Client: The target is a DUF3244 domain-containing protein: MKTTFLLSLLFALFSLNICAEQMVFVKQINLKKSLKGKGQQQPGTRSLEPLDVFAYFNPDAAALSINLDCVYTDVTVSVKSILTGETIQSELYFTPTDIFVNMSGVENGKYLLEISFGETLLSGEFSIE

The starting minibinder is: SERYQYLRRKLKFNREERQIVTLLKVYINIFRMAVRKILSGEATEEVIRKAEASLSMAIQIVRENRLSEEVVEYAYLSLEEAQ

Folding the sequences together gives this model.
């Protein structure tokens, strides 16, 4: 397919002012912050600082999308089964800004996304249905 | 790329704007993946509908939040950098 097909699709949708009620849905993963191995020194500081990391799960593509626009360090992303505690996959990314994790072939169930950098651990649950 | 680094330094987003731009990136990436399938010969009706739907969502985000052309370009280039 040529660039002309992409442009034609853009113009058609733009000209029609297409409604947002299409079949494509993504789900935001609610990330919670904790400190690795240090224990909680000040419980009142949780959720008071803005999180600079956003995560979404796209069930149609079976993919995670993670944005770390304000993180300037290496980042480990892990997915664990909540039922079994097994690490499904874990990968280190070198100073990333956008991370895409392929979850194709992963069984239905509940999973824990963990994002680790420096002293920070972010975690959030998502479901593959 | 030099253009991506320039835009990354120039554009400053508050927390709400980052959330909006990140969602834009998610839909642009769904569109890119569907187009890759079409170009590889996997142009099924479902793949084409997914491309249309994801592009529609991206356009709506841009229009409702009045995102500039530079922001849209930034979103696209950041996806290319991440591969």

Consultant: Every structure and every gain, loss or tie here is computed rather than measured.

Client: What does changing the binder's arginine 8 to glutamine do?

Consultant: Predicted binding is about the same. Arg8, in helix 1, only grazes target Asp69 and Thr97, so there may be little to lose. The glutamine design has no reliable pose to compare, and the start remains the running best.

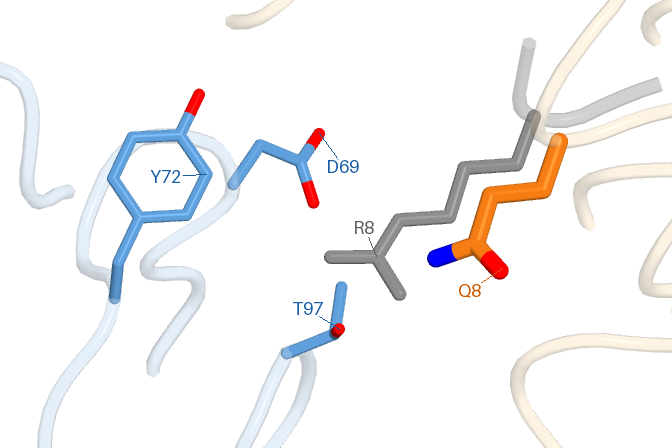
Arginine 8 to glutamine, with the old side chain gray, the new one orange, and target Asp69, Tyr72 and Thr97 blue. Throughout, dashed lines are the polar contacts of just the one model drawn; the text goes by what most predictions agree on, which may be fewer bonds.

Client: And arginine 15 to valine, in helix 2?

Consultant: It ties in silico and is not kept. Arg15 lies against target Pro50, Leu51 and Phe54 and hydrogen bonds to that leucine's backbone, while valine just brushes target Asp52 and Phe54. A new hydrogen bond from binder Lys50 to the backbone of target Asp60 may compensate.

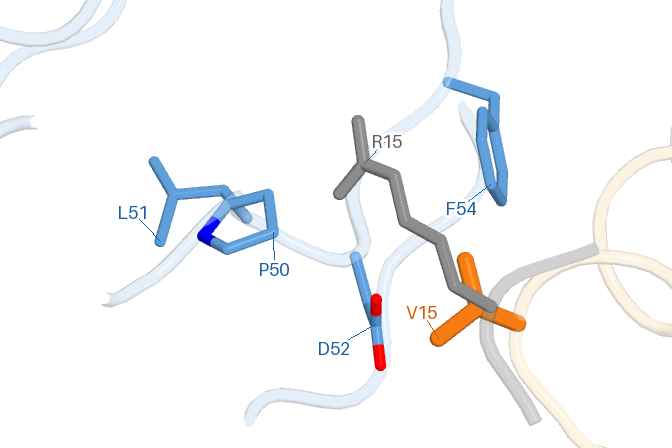
Arginine 15 to valine, with target Pro50, Leu51, Asp52 and Phe54.

Client: What about methionine 57 to glutamine, in helix 3?

Consultant: The replacement is computed to be neutral. Neither side chain holds a steady contact with the target, although binder Arg49 now meets target Gln22. Methionine stays.

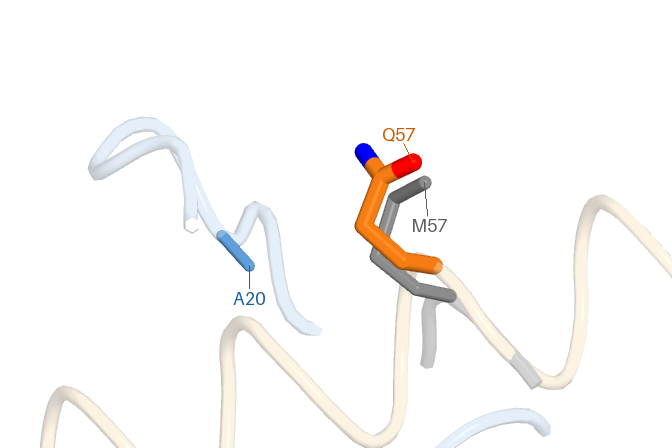
Methionine 57 to glutamine, with target Ala20.

Client: Suppose threonine 22 to isoleucine is paired with lysine 25 to leucine?

Consultant: That design underperforms in silico. In the running best, these helix 2 residues both make polar contacts: Thr22 hydrogen bonds to target Asn67 while resting on target Phe54 and Tyr56, and Lys25 forms a salt bridge with target Asp98. Hydrocarbon side chains can supply neither bond, a plausible cause, but the new pose is uncertain.

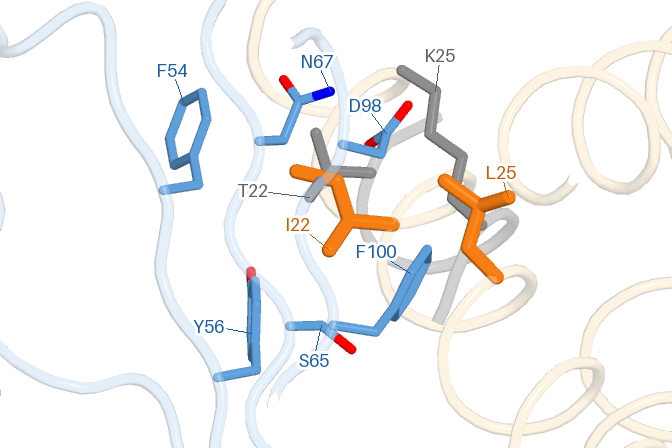
Threonine 22 to isoleucine and lysine 25 to leucine, with target Phe54, Tyr56, Asn67 and Asp98.

Client: How does arginine 15 to phenylalanine fare?

Consultant: The modelled interface holds level, so arginine stays. The ring keeps contact with target Pro50 and Phe54, without the hydrogen bond to target Leu51. Binder Lys25 gains a salt bridge to target Asp69 as binder Arg18 loses one to target Asp52, perhaps an even trade.

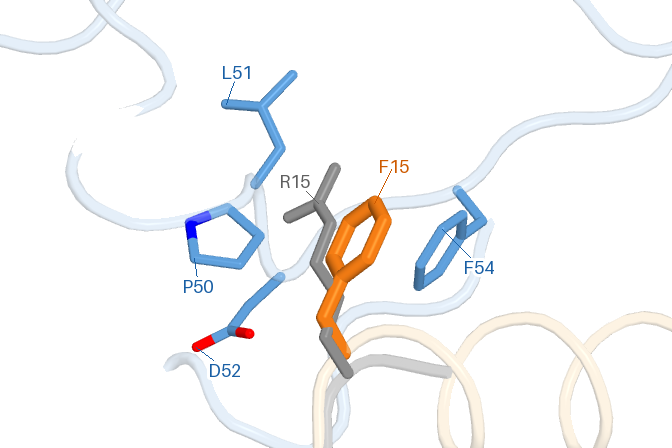
Arginine 15 to phenylalanine, with target Pro50, Leu51, Asp52 and Phe54.

Client: And arginine 8 to lysine?

Consultant: Predicted binding hardly changes. Lysine keeps the positive charge and hydrogen bonds to target Thr97, which arginine only skims, but that bond appears to add little. The start is still the running best.

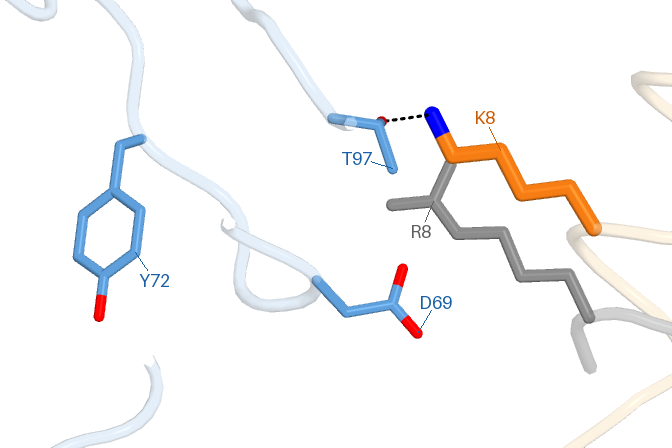
Arginine 8 to lysine, with target Asp69, Tyr72 and Thr97.

Client: What about threonine 22 to isoleucine with lysine 25 to arginine?

Consultant: The pair is predicted to diminish binding and is dropped. No dependable pose shows what becomes of the bonds to target Asn67 and Asp98. Since arginine preserves the charge, suspicion falls on isoleucine, which lacks threonine's hydroxyl and appears in both unfavorable pairs, though neither isolates it.

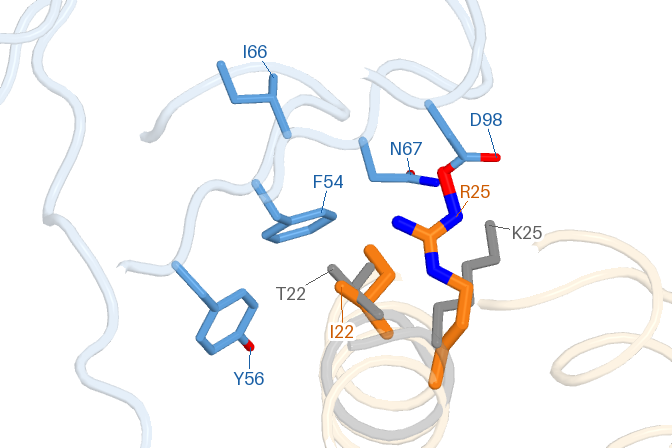
Threonine 22 to isoleucine and lysine 25 to arginine, with target Phe54, Tyr56, Asn67 and Asp98.

Client: What happens with arginine 18 to lysine, in helix 2?

Consultant: It comes out even in silico, and arginine stays. Arg18 touches target Asp52, Phe54 and Asp69, with hydrogen bonds to target Asn67 and the Asp52 backbone. Lysine keeps only arginine's salt bridge to target Asp52, and binder Thr22 loses its hydrogen bond to target Asn67. The contacts do not explain why this costs so little.

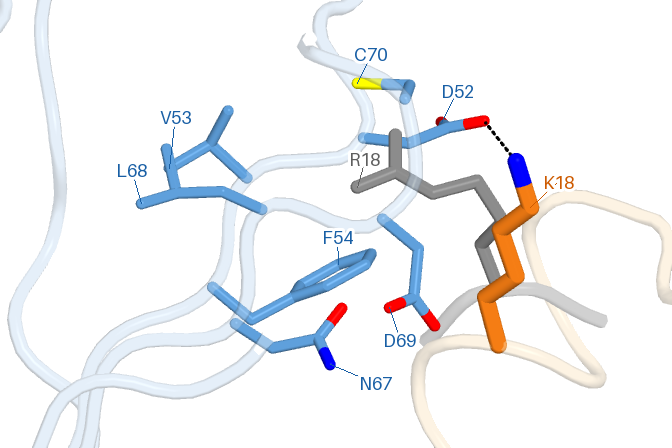
Arginine 18 to lysine, with target Asp52, Phe54, Asn67 and Asp69.

Client: And isoleucine 30 to lysine, further along that helix?

Consultant: This is computed to be unfavorable. Ile30 nestles against target Val24 and Asn58, where a long, charged side chain may be hard to accommodate. The lysine design gives no trustworthy pose to check that, and it is set aside.

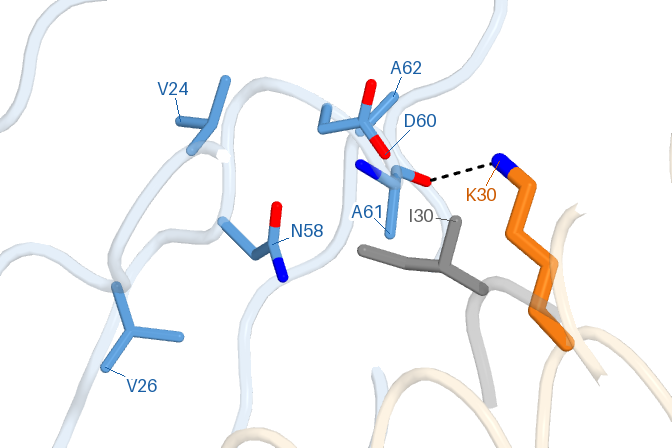
Isoleucine 30 to lysine, with target Val24, Asn58 and Asp60.

Client: What does serine 54 to asparagine do, in helix 3?

Consultant: It is predicted to boost binding greatly, giving a new running best. Serine scarcely reaches target Val24, whereas asparagine sits against it and hydrogen bonds to target Asn58 and Asp60. The longer side chain, whose amide can both donate and accept hydrogen bonds, probably anchors helix 3. The pose also shifts: binder Arg8 bonds to target Thr97, binder Arg15 leaves target Pro50 and Leu51 for a salt bridge with target Asp52, and binder Thr22 loses its bond to target Asn67.

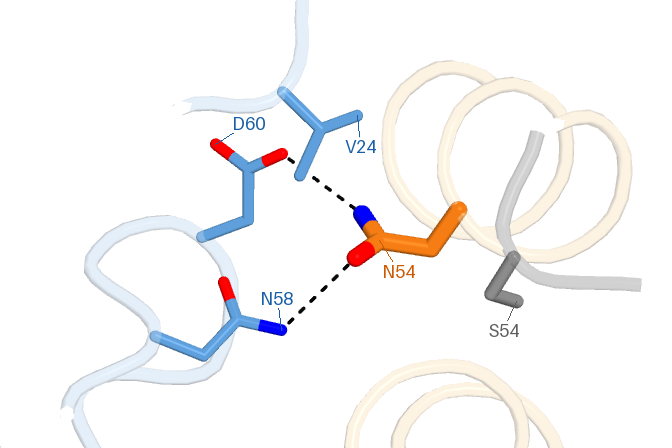
Serine 54 to asparagine, with target Val24, Asn58 and Asp60.

Client: And next door, alanine 53 to arginine?

Consultant: The modelled interface improves, and Arg53 joins Asn54 in the running best. Alanine only brushes target Gln22 and Val24. Arginine lies against target Phe25 and forms a salt bridge with target Asp60, so both its length and its charge seem useful. As the pose shifts, binder Tyr27 moves from target Val24 to Phe25, and binder Gln19 switches its hydrogen bond from target Gln28 to Tyr56.

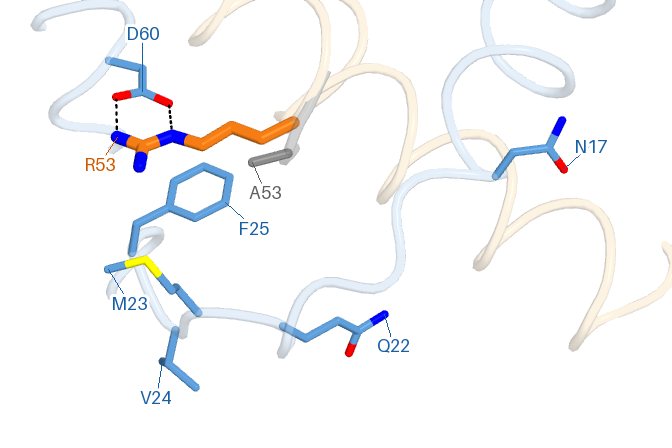
Alanine 53 to arginine, with target Gln22, Val24, Phe25 and Asp60.

Client: How about arginine 8 to alanine with lysine 50 to tyrosine?

Consultant: The design underperforms badly in silico, so neither is kept. Alanine gives up the hydrogen bond to target Thr97. In helix 3, tyrosine touches target Asp60 as lysine does and adds target Ala61, but removes a positive charge beside that aspartate. Binder Tyr27, Arg53 and Asn54 all lose target Phe25. Any of these losses could matter, and the blame cannot be divided.

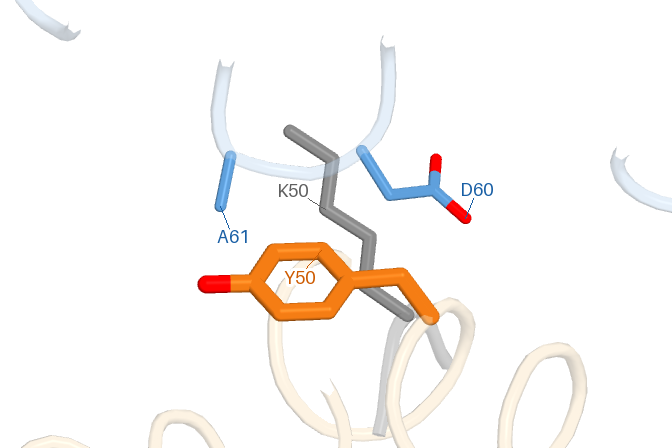
Lysine 50 to tyrosine, with target Asp60 and Ala61.

Client: And lysine 25 to asparagine with phenylalanine 31 to tryptophan?

Consultant: Together they are predicted to diminish binding and are dropped. The short, neutral asparagine loses the salt bridge to target Asp98. Tryptophan, also in helix 2, reaches target Leu9 where phenylalanine has no steady partner, but the pose shifts and the same binder residues again let go of target Phe25. The losses presumably outweigh the new contacts.

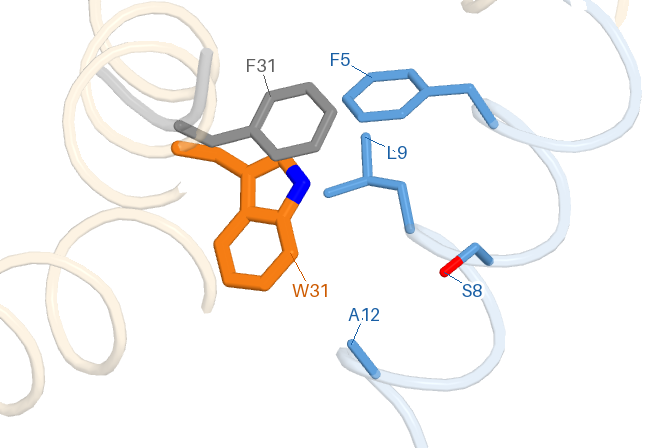
Phenylalanine 31 to tryptophan, with target Phe5, Ser8, Leu9 and Ala12.

Client: What about isoleucine 30 to glycine with alanine 34 to leucine?

Consultant: This design outperforms the running best in silico and takes its place. Ile30 presses on target Asp60 and Ala61, while glycine only grazes target Asn58 and Ala61. One helical turn along, leucine reaches target Asp60, where alanine has no steady contact. Binder Met33 gains target Ala61 and Ala63, and binder Asn29 gains target Phe100. Removing bulk may let helix 2 settle closer, but the credit belongs to the pair.

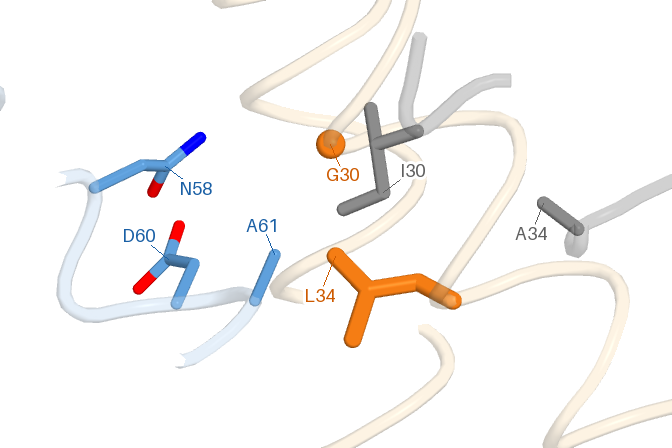
Isoleucine 30 to glycine and alanine 34 to leucine, with target Asn58, Asp60 and Ala61.

Client: What follows from changing that glycine 30 to glutamate?

Consultant: The modelled interface deteriorates sharply, so glycine stays. Glutamate lies against target Asp60 and Ala61, probably crowding the loop and setting like charges side by side. Binder Arg8 and Gln19 lose their hydrogen bonds to target Thr97 and Tyr56, and binder Tyr27 parts from target Phe25.

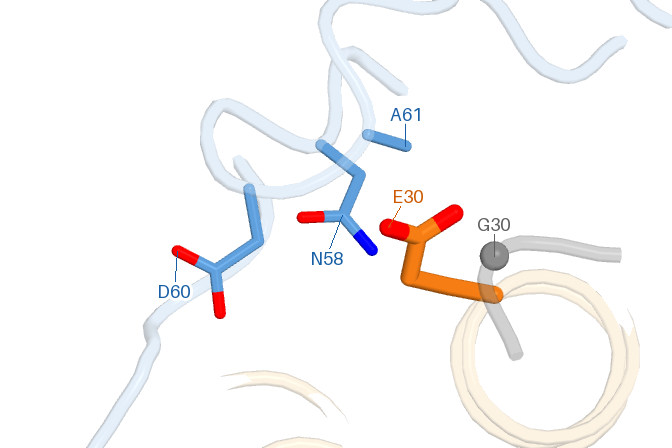
Glycine 30 to glutamate, with target Asn58, Asp60 and Ala61.

Client: And glutamate 64 to histidine, in helix 3?

Consultant: It is computed to make little difference and is not kept. Neither residue steadily engages the target. Elsewhere, binder Met57 picks up target Met23 while binder Asn54 loses target Phe25.

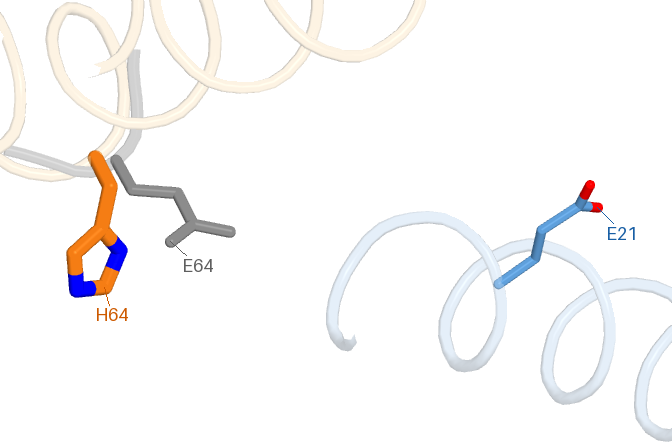
Glutamate 64 to histidine, with target Glu21.

Client: Which design is best overall?

Consultant: The one combining serine 54 to asparagine, alanine 53 to arginine, isoleucine 30 to glycine and alanine 34 to leucine. It far outperforms the start in silico, and its interface is predicted with confidence. Its sequence is: SERYQYLRRKLKFNREERQIVTLLKVYINGFRMLVRKILSGEATEEVIRKAERNLSMAIQIVRENRLSEEVVEYAYLSLEEAQ

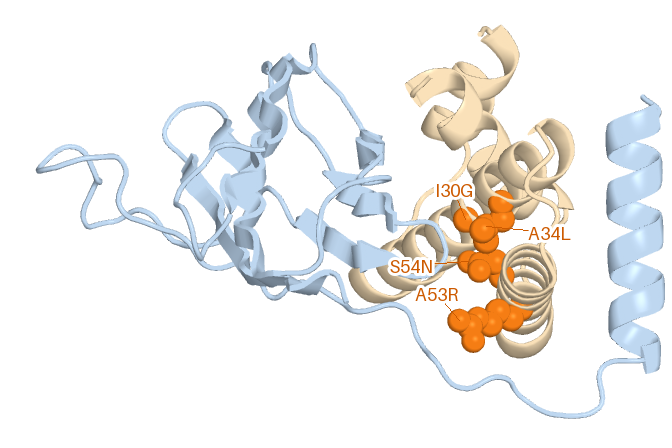
The whole final complex, with the target pale blue, the binder pale orange and the side chains that differ from the start as orange spheres.

Client: So what does this target want from a binder?

Consultant: The predictions favor helix 2 lying across the target's strands. Binder Gln19, Thr22, Leu23, Val26 and Asn29 cover the target's aromatic Phe54, Tyr56 and Phe100, while binder Arg15, Arg18 and Lys25 pair with the target's acidic Asp52, Asp69 and Asp98. The clearest gains lie around target Phe25, Asn58 and Asp60, which suit a hydrogen-bonding amide at binder position 54, a long positive side chain at 53, and glycine at 30 together with leucine at 34. Binder positions 8, 15, 18, 57 and 64 tolerate the single replacements tried.

The predictions argue against a long, charged residue of either sign at binder position 30. Less certainly, since the evidence comes from pairs, they favor keeping binder Thr22, Lys25 and Lys50, and avoiding replacements that pull the binder away from target Phe25.